The target is a bacterial BolA family transcriptional regulator.

Target sequence: MNPAVSSQIEQILSQSLQATLVQVEDESHRHAGHRGRQDPLSQGGHFNVQVVSPQFAAKPLLQRHRLVYTALDKLMGREIHALSIHAHTPEEWQQRSERD

Starting binder: MNRPVAVLKESEDFAMVFYRDEDGELNSIVKPVSDVDIDEETGEVEVDSPSMEFETVELDPNGPEQFGLSEEELEAQ

In silico complex, binder last:
Amino acid sequence: MNPAVSSQIEQILSQSLQATLVQVEDESHRHAGHRGRQDPLSQGGHFNVQVVSPQFAAKPLLQRHRLVYTALDKLMGREIHALSIHAHTPEEWQQRSERD
Amino acid sequence: MNRPVAVLKESEDFAMVFYRDEDGELNSIVKPVSDVDIDEETGEVEVDSPSMEFETVELDPNGPEQFGLSEEELEAQ
């Protein structure tokens, strides 16, 4: 049994970025009614990821988002069609938890 | 509406679009280059996204396959 794509994303980000938290939302299901506009050939899904990692400390947003993109490179264009990225340090996450 | 501020082509297949949301906060989305239409003569950028609405904007070129804010400017954000 192959793990779901969301679980693969969680595992990769946890291992590659030593993330303390990874939350993955698969938004592909919310757009199921648009199959006619999208190529009926296999397209990957749209995933929204929240990543909390101490490795983001002192890094600007660009560097954080590139770390996430690079970690998921093998899935891009296959399981992942589009990827929305939100990257936080553990300190930022603790301070911002009630805003989400 | 989300307002694109930078497009960085990360590979032959994918671009990273940095945008400001309605609250003015900077975020990014990675999409296939085919979903990001750029007129290289004018810098007009149109992002095709079924789940999000993006303003069509003109972004100044900033190197090959880069538009809008530079990497240095993004790092200052």

Nothing here was tested at the bench: all structures and all effects on binding are a model's predictions.

## Variant 1: I29Q/M52H

In the starting binder, our first reference, Ile29 on strand 3 packs against target Ser84, which loop residue Met52 only grazes. With both changes, the modelled interaction gets weaker. Gln29 adds a hydrogen bond to Ser84, but His52 finds no lasting partner, and binder Ser51 loses its hydrogen bond to target His46. Either change could be responsible.

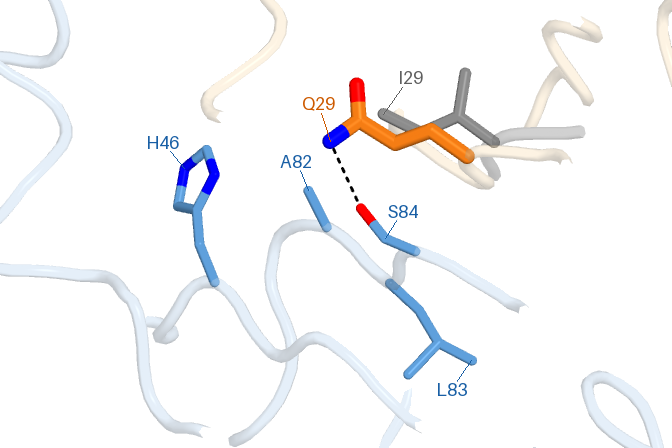
I29Q near target His46 and Ser84, with the old side chain gray, the new one orange and target residues blue. Here and below, any dashes link polar atoms that lie close in one sampled model; some don't hold up in repeat predictions, and the text doesn't count them.

## Variant 2: L74W/E75Y

On the binder's helix, Leu74 brushes target Leu62 and Glu75 rests on target Pro60. The pair of changes is expected to reduce affinity. Neither aromatic ring settles on the target, and binder Glu71 loses its packing on Leu62 and its salt bridge to target Arg66. The added bulk may displace the helix.

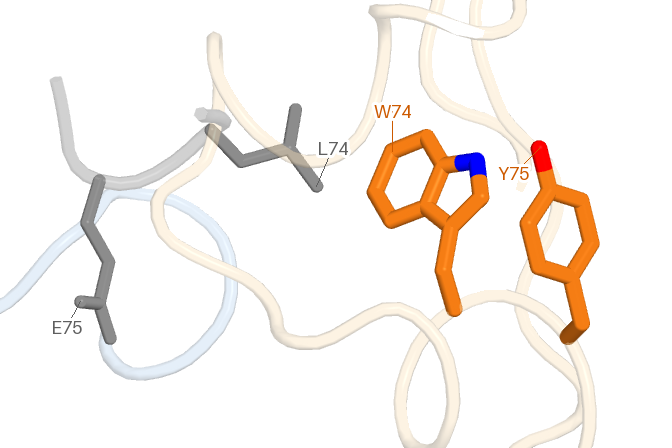
L74W/E75Y, with the old binder overlaid on the new pose and no target residue close enough to draw.

## Variant 3: M16R

Binder Met16, on strand 2, lies against His65 and Arg66 of a target helix. Arginine here weakens the modelled interaction. It only skims those residues and target Tyr69 and Ile85, while binder Glu10 loses its salt bridge to Arg66. A positive charge beside Arg66 is probably a poor substitute for flexible, nonpolar packing.

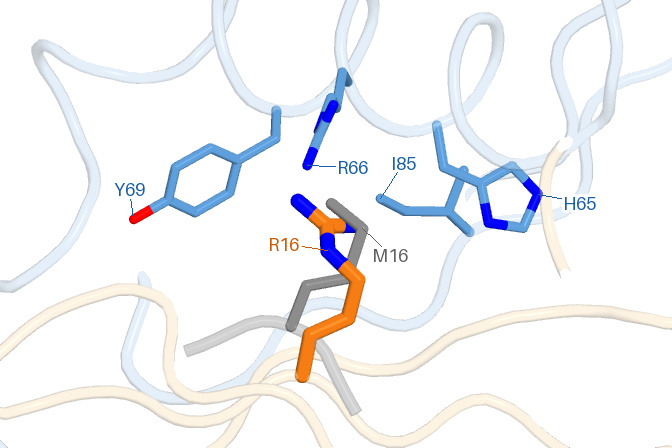
M16R beside target His65, Arg66, Tyr69 and Ile85.

## Variant 4: S28N/L74G

Binder Ser28, on strand 3, packs on and hydrogen-bonds to target His65, and pairs backbone to backbone with target Ile85. Binder Leu74 is at the edge of target Leu62. Predicted affinity falls. Asn28 hydrogen-bonds to the Ile85 backbone, but the His65 bond and the original pairing disappear. Binder Glu71 and Glu75 also stop packing on the target, perhaps because glycine loosens their helix.

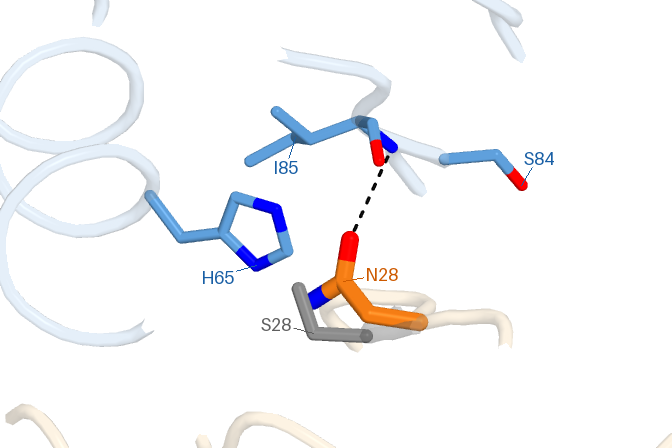
S28N with target His65, Ser84 and Ile85.

## Variant 5: S51F/F67L

Both positions are in binder loops: Ser51 hydrogen-bonds to target His46, while Phe67 has no stable target contact. The modelled interaction gets weaker. Phe51 trades the bond for packing on target Glu27, Arg30 and His46, and Leu67 stays off the target. Binder Glu71 and Glu75 lose their contacts, so disturbance of the helix may outweigh the new packing.

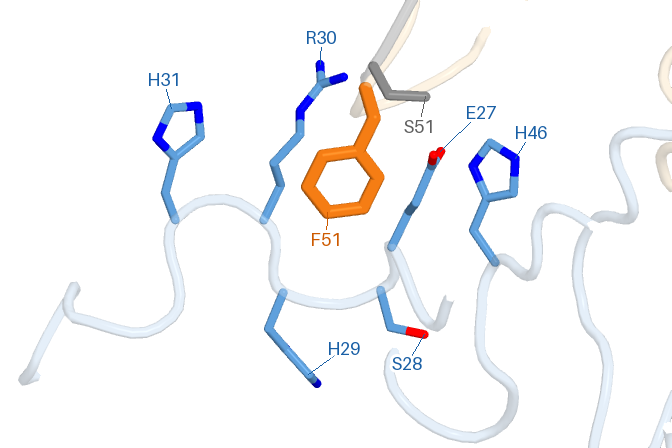
S51F among target Glu27, Arg30, His31 and His46.

## Variant 6: V30F

Binder Val30 packs on target Tyr69 and pairs its backbone with target Leu83. Phenylalanine is expected to reduce affinity. The ring keeps both contacts and also reaches target Ile85, but binder Glu10 no longer packs on Tyr69. This suggests a crowded site better suited to compact, strand-favoring valine.

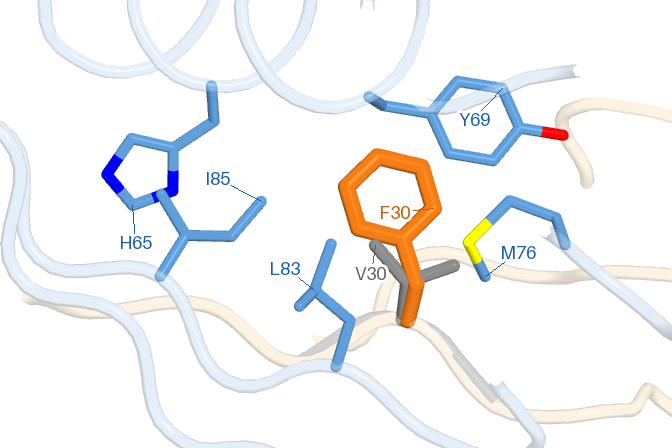
V30F near target Tyr69, Leu83 and Ile85.

## Variant 7: N27T/S28H

Binder Asn27 packs on and hydrogen-bonds to target His86, next to Ser28 and its bonds with target His65 and Ile85. Here the modelled interaction gets much weaker. Thr27 scarcely reaches His86. His28 still bonds to His65, but backbone pairing with Ile85 is lost, as is the bond from binder Ser51 to target His46. Binder Glu75 gains hydrogen bonds to the backbone of target Leu61 and Leu62, which apparently cannot offset the disrupted strand.

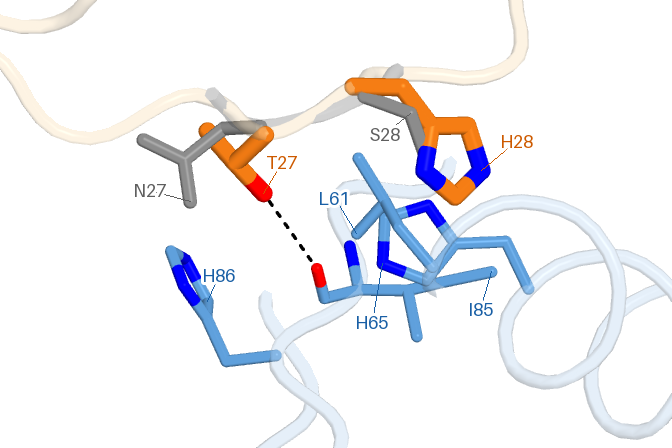
N27T/S28H with target Leu61, His65, Ile85 and His86.

## Variant 8: E10V/P32R

Binder Glu10, on strand 1, forms a salt bridge with target Arg66 and packs on target Tyr69; binder Pro32 sits against target His81. Predicted affinity is about the same, and the reference stays. Val10 keeps only the packing, while Arg32 adds a hydrogen bond to His81. The loss and gain may cancel, or neither may matter much.

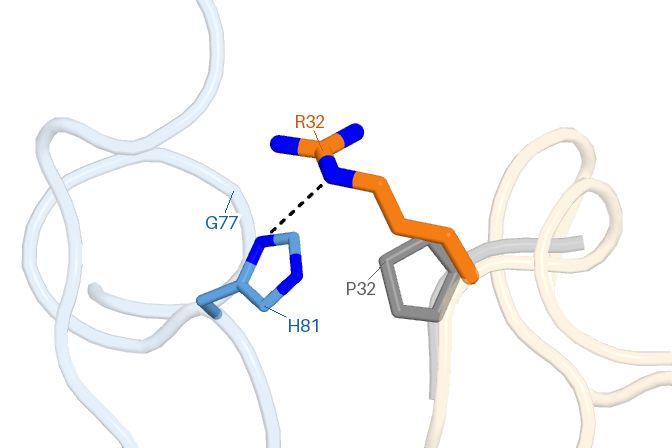
P32R beside target Gly77 and His81.

## Variant 9: S28Q/E75R

These changes replace binder Ser28, bonded to target His65 and Ile85, and binder Glu75, which leans on target Pro60. Together they are expected to reduce affinity. Arg75 still meets Pro60, whereas Gln28 packs on His65 and Ile85 without hydrogen-bonding to either. Every larger residue tried at 28 loses the original backbone pairing, suggesting limited room, although each came with a second change.

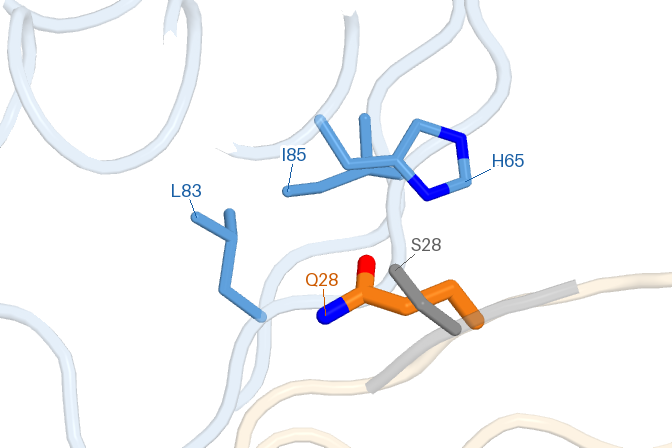
S28Q with target His65, Leu83 and Ile85.

## Variant 10: K31M

Binder Lys31, on strand 3, makes only glancing contact with target His81 and Ala82. With methionine the modelled interaction gets stronger, and this variant becomes the reference. Met31 touches those residues just as lightly, and binder Asn27 even loses its hydrogen bond to target His86. The contacts do not explain the gain.

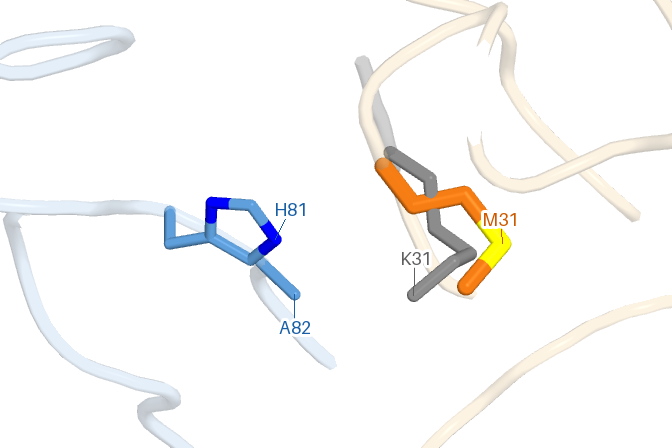
K31M near target His81 and Ala82.

## Variant 11: F18K

Binder Phe18, on strand 2, covers target Leu61, Leu62 and His65. Lysine lowers the predicted affinity. It makes no sustained contact, and binder Met16 comes away from target Arg66, although binder Asn27 regains its bond to target His86. The exposed leucines most likely need a broad hydrophobic partner.

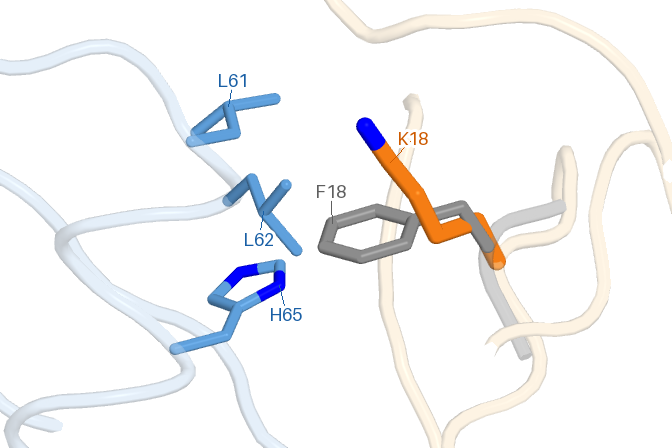
F18K opposite target Leu61, Leu62 and His65.

## Variant 12: N27Y

In the current reference, binder Asn27 simply packs on target His86. The modelled interaction weakens with tyrosine. Its ring also packs on His86, but binder Glu10 loses packing on target Tyr69, and binder Ser51 its bond to target His46. The larger side chain may shift how the binder sits.

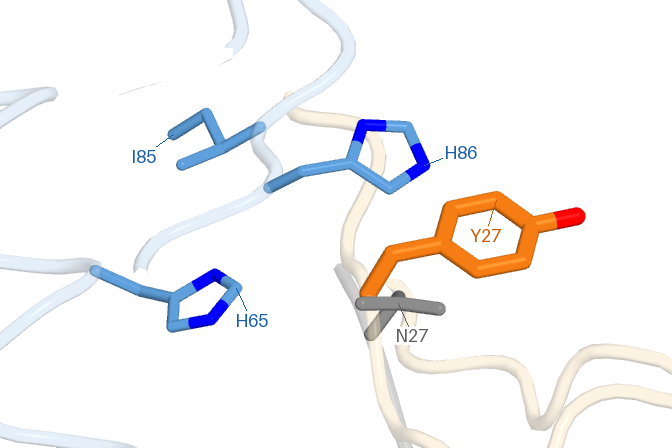
N27Y with target His65, Ile85 and His86.

## Variant 13: D35E

Binder Asp35 hydrogen-bonds to target His81 from a loop. Lengthening it leaves predicted affinity essentially unchanged, so the reference stays. Glu35 keeps the bond and adds packing on His81. Either acid seems able to reach this partner.

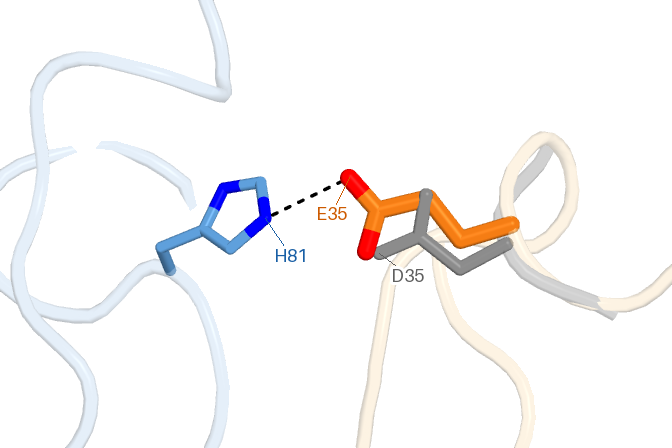
D35E beside target His81.

## Variant 14: F14R/E75D

Binder Phe14, on strand 2, packs on target Tyr69, Met76 and Gly77, and binder Glu75 on target Pro60. The combination is expected to enhance affinity and becomes the reference, with Met31 retained.

Arg14 still packs on Tyr69 and Met76 and adds a salt bridge to target Asp73. Asp75 keeps Pro60 and hydrogen-bonds to the backbone of target Leu62. Elsewhere in the binder, Glu10 gains a hydrogen bond to Tyr69, Met16 shifts from target Arg66 to Tyr69, and Ser51 packs on target Glu27. Arginine plausibly fits because its long stem packs while its tip meets an acid, and aspartate may suit the exposed backbone at the start of the target helix. Their contributions cannot be separated.

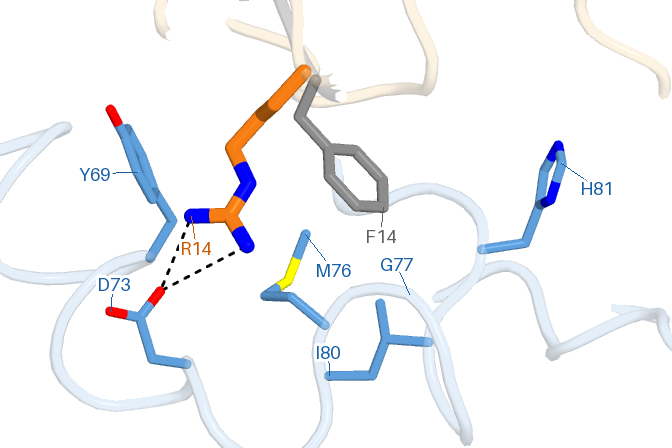
F14R with target Tyr69, Asp73 and Met76.

## Variant 15: F67Y

Binder Phe67 has no persistent contact with the target. Adding a hydroxyl makes little difference to the modelled interaction, and the change is not kept. Tyr67 also stays clear. Binder Pro50 and Ser51 lose packing on target His34 and Glu27, respectively, suggesting that these contacts contribute little.

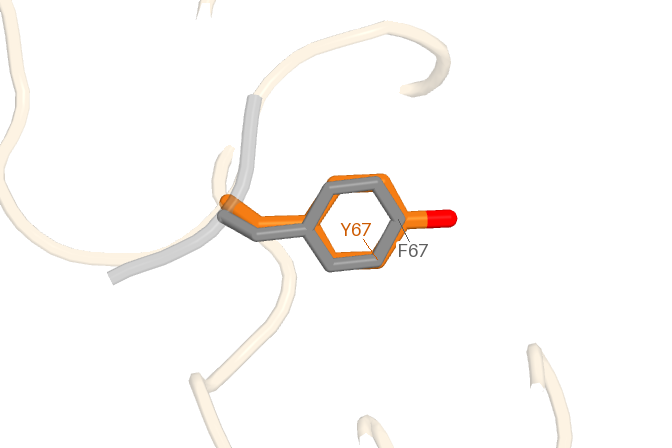
F67Y, with no target residue near enough to draw.

## Variant 16: E25N/D35P

Binder Glu25, on strand 3, forms a salt bridge with target Arg96, and binder Asp35 hydrogen-bonds to target His81. Replacing both is expected to reduce affinity sharply. Neither new residue holds onto the target, and binder Pro50 leaves target His34, though binder Asn27 recovers its bond to target His86. Losing polar anchors at both ends of the strand is a likely cause, and proline may also distort the loop.

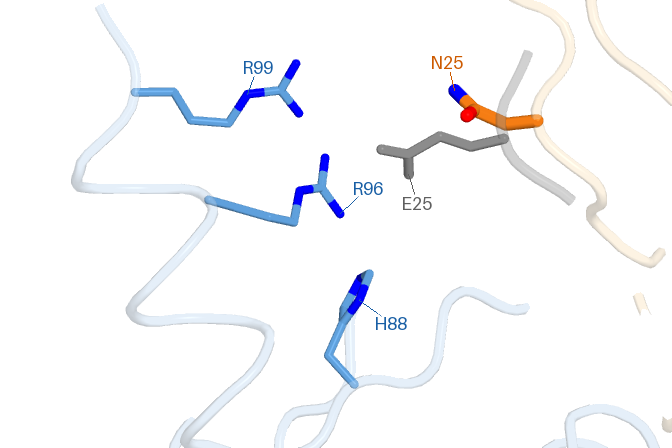
E25N near target His88, Arg96 and Arg99.

## What the target wants

The best design by prediction is variant 14, carrying F14R/K31M/E75D.

Final binder: MNRPVAVLKESEDRAMVFYRDEDGELNSIVMPVSDVDIDEETGEVEVDSPSMEFETVELDPNGPEQFGLSEEELDAQ

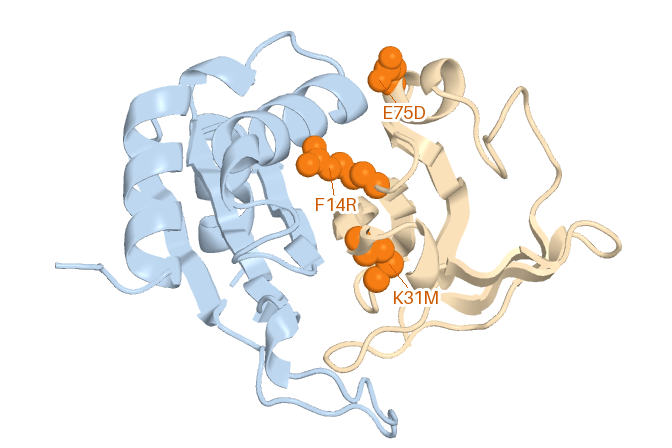
The final complex, with the target pale blue, the binder pale orange and side chains that differ from the start as orange spheres.

The predictions favor a binder strand paired with target Leu83 and Ile85, with small Ser28 bonding to target His65, compact Val30 against target Tyr69, and Asn27 rather than a large ring beside target His86. Against the target helix, they favor nonpolar Met16 and Phe18 covering His65, Tyr69, Leu61 and Leu62. They also prefer methionine to lysine at binder position 31, for unclear reasons.

Around this core, the favored binder has Arg14 facing target Asp73, Glu25 facing target Arg96, either acid at 35 facing target His81, and Glu71 and Asp75 holding its helix near target Arg66 and Leu62. Much of this evidence comes from paired changes.

The predictions argue against positive charge at binder positions 16 and 18, extra bulk at 27, 28 and 30, large rings at 74 and 75 together, and removing the acids at both 25 and 35. An added contact is no guarantee of a predicted gain, especially when it disturbs strand pairing or neighboring packing.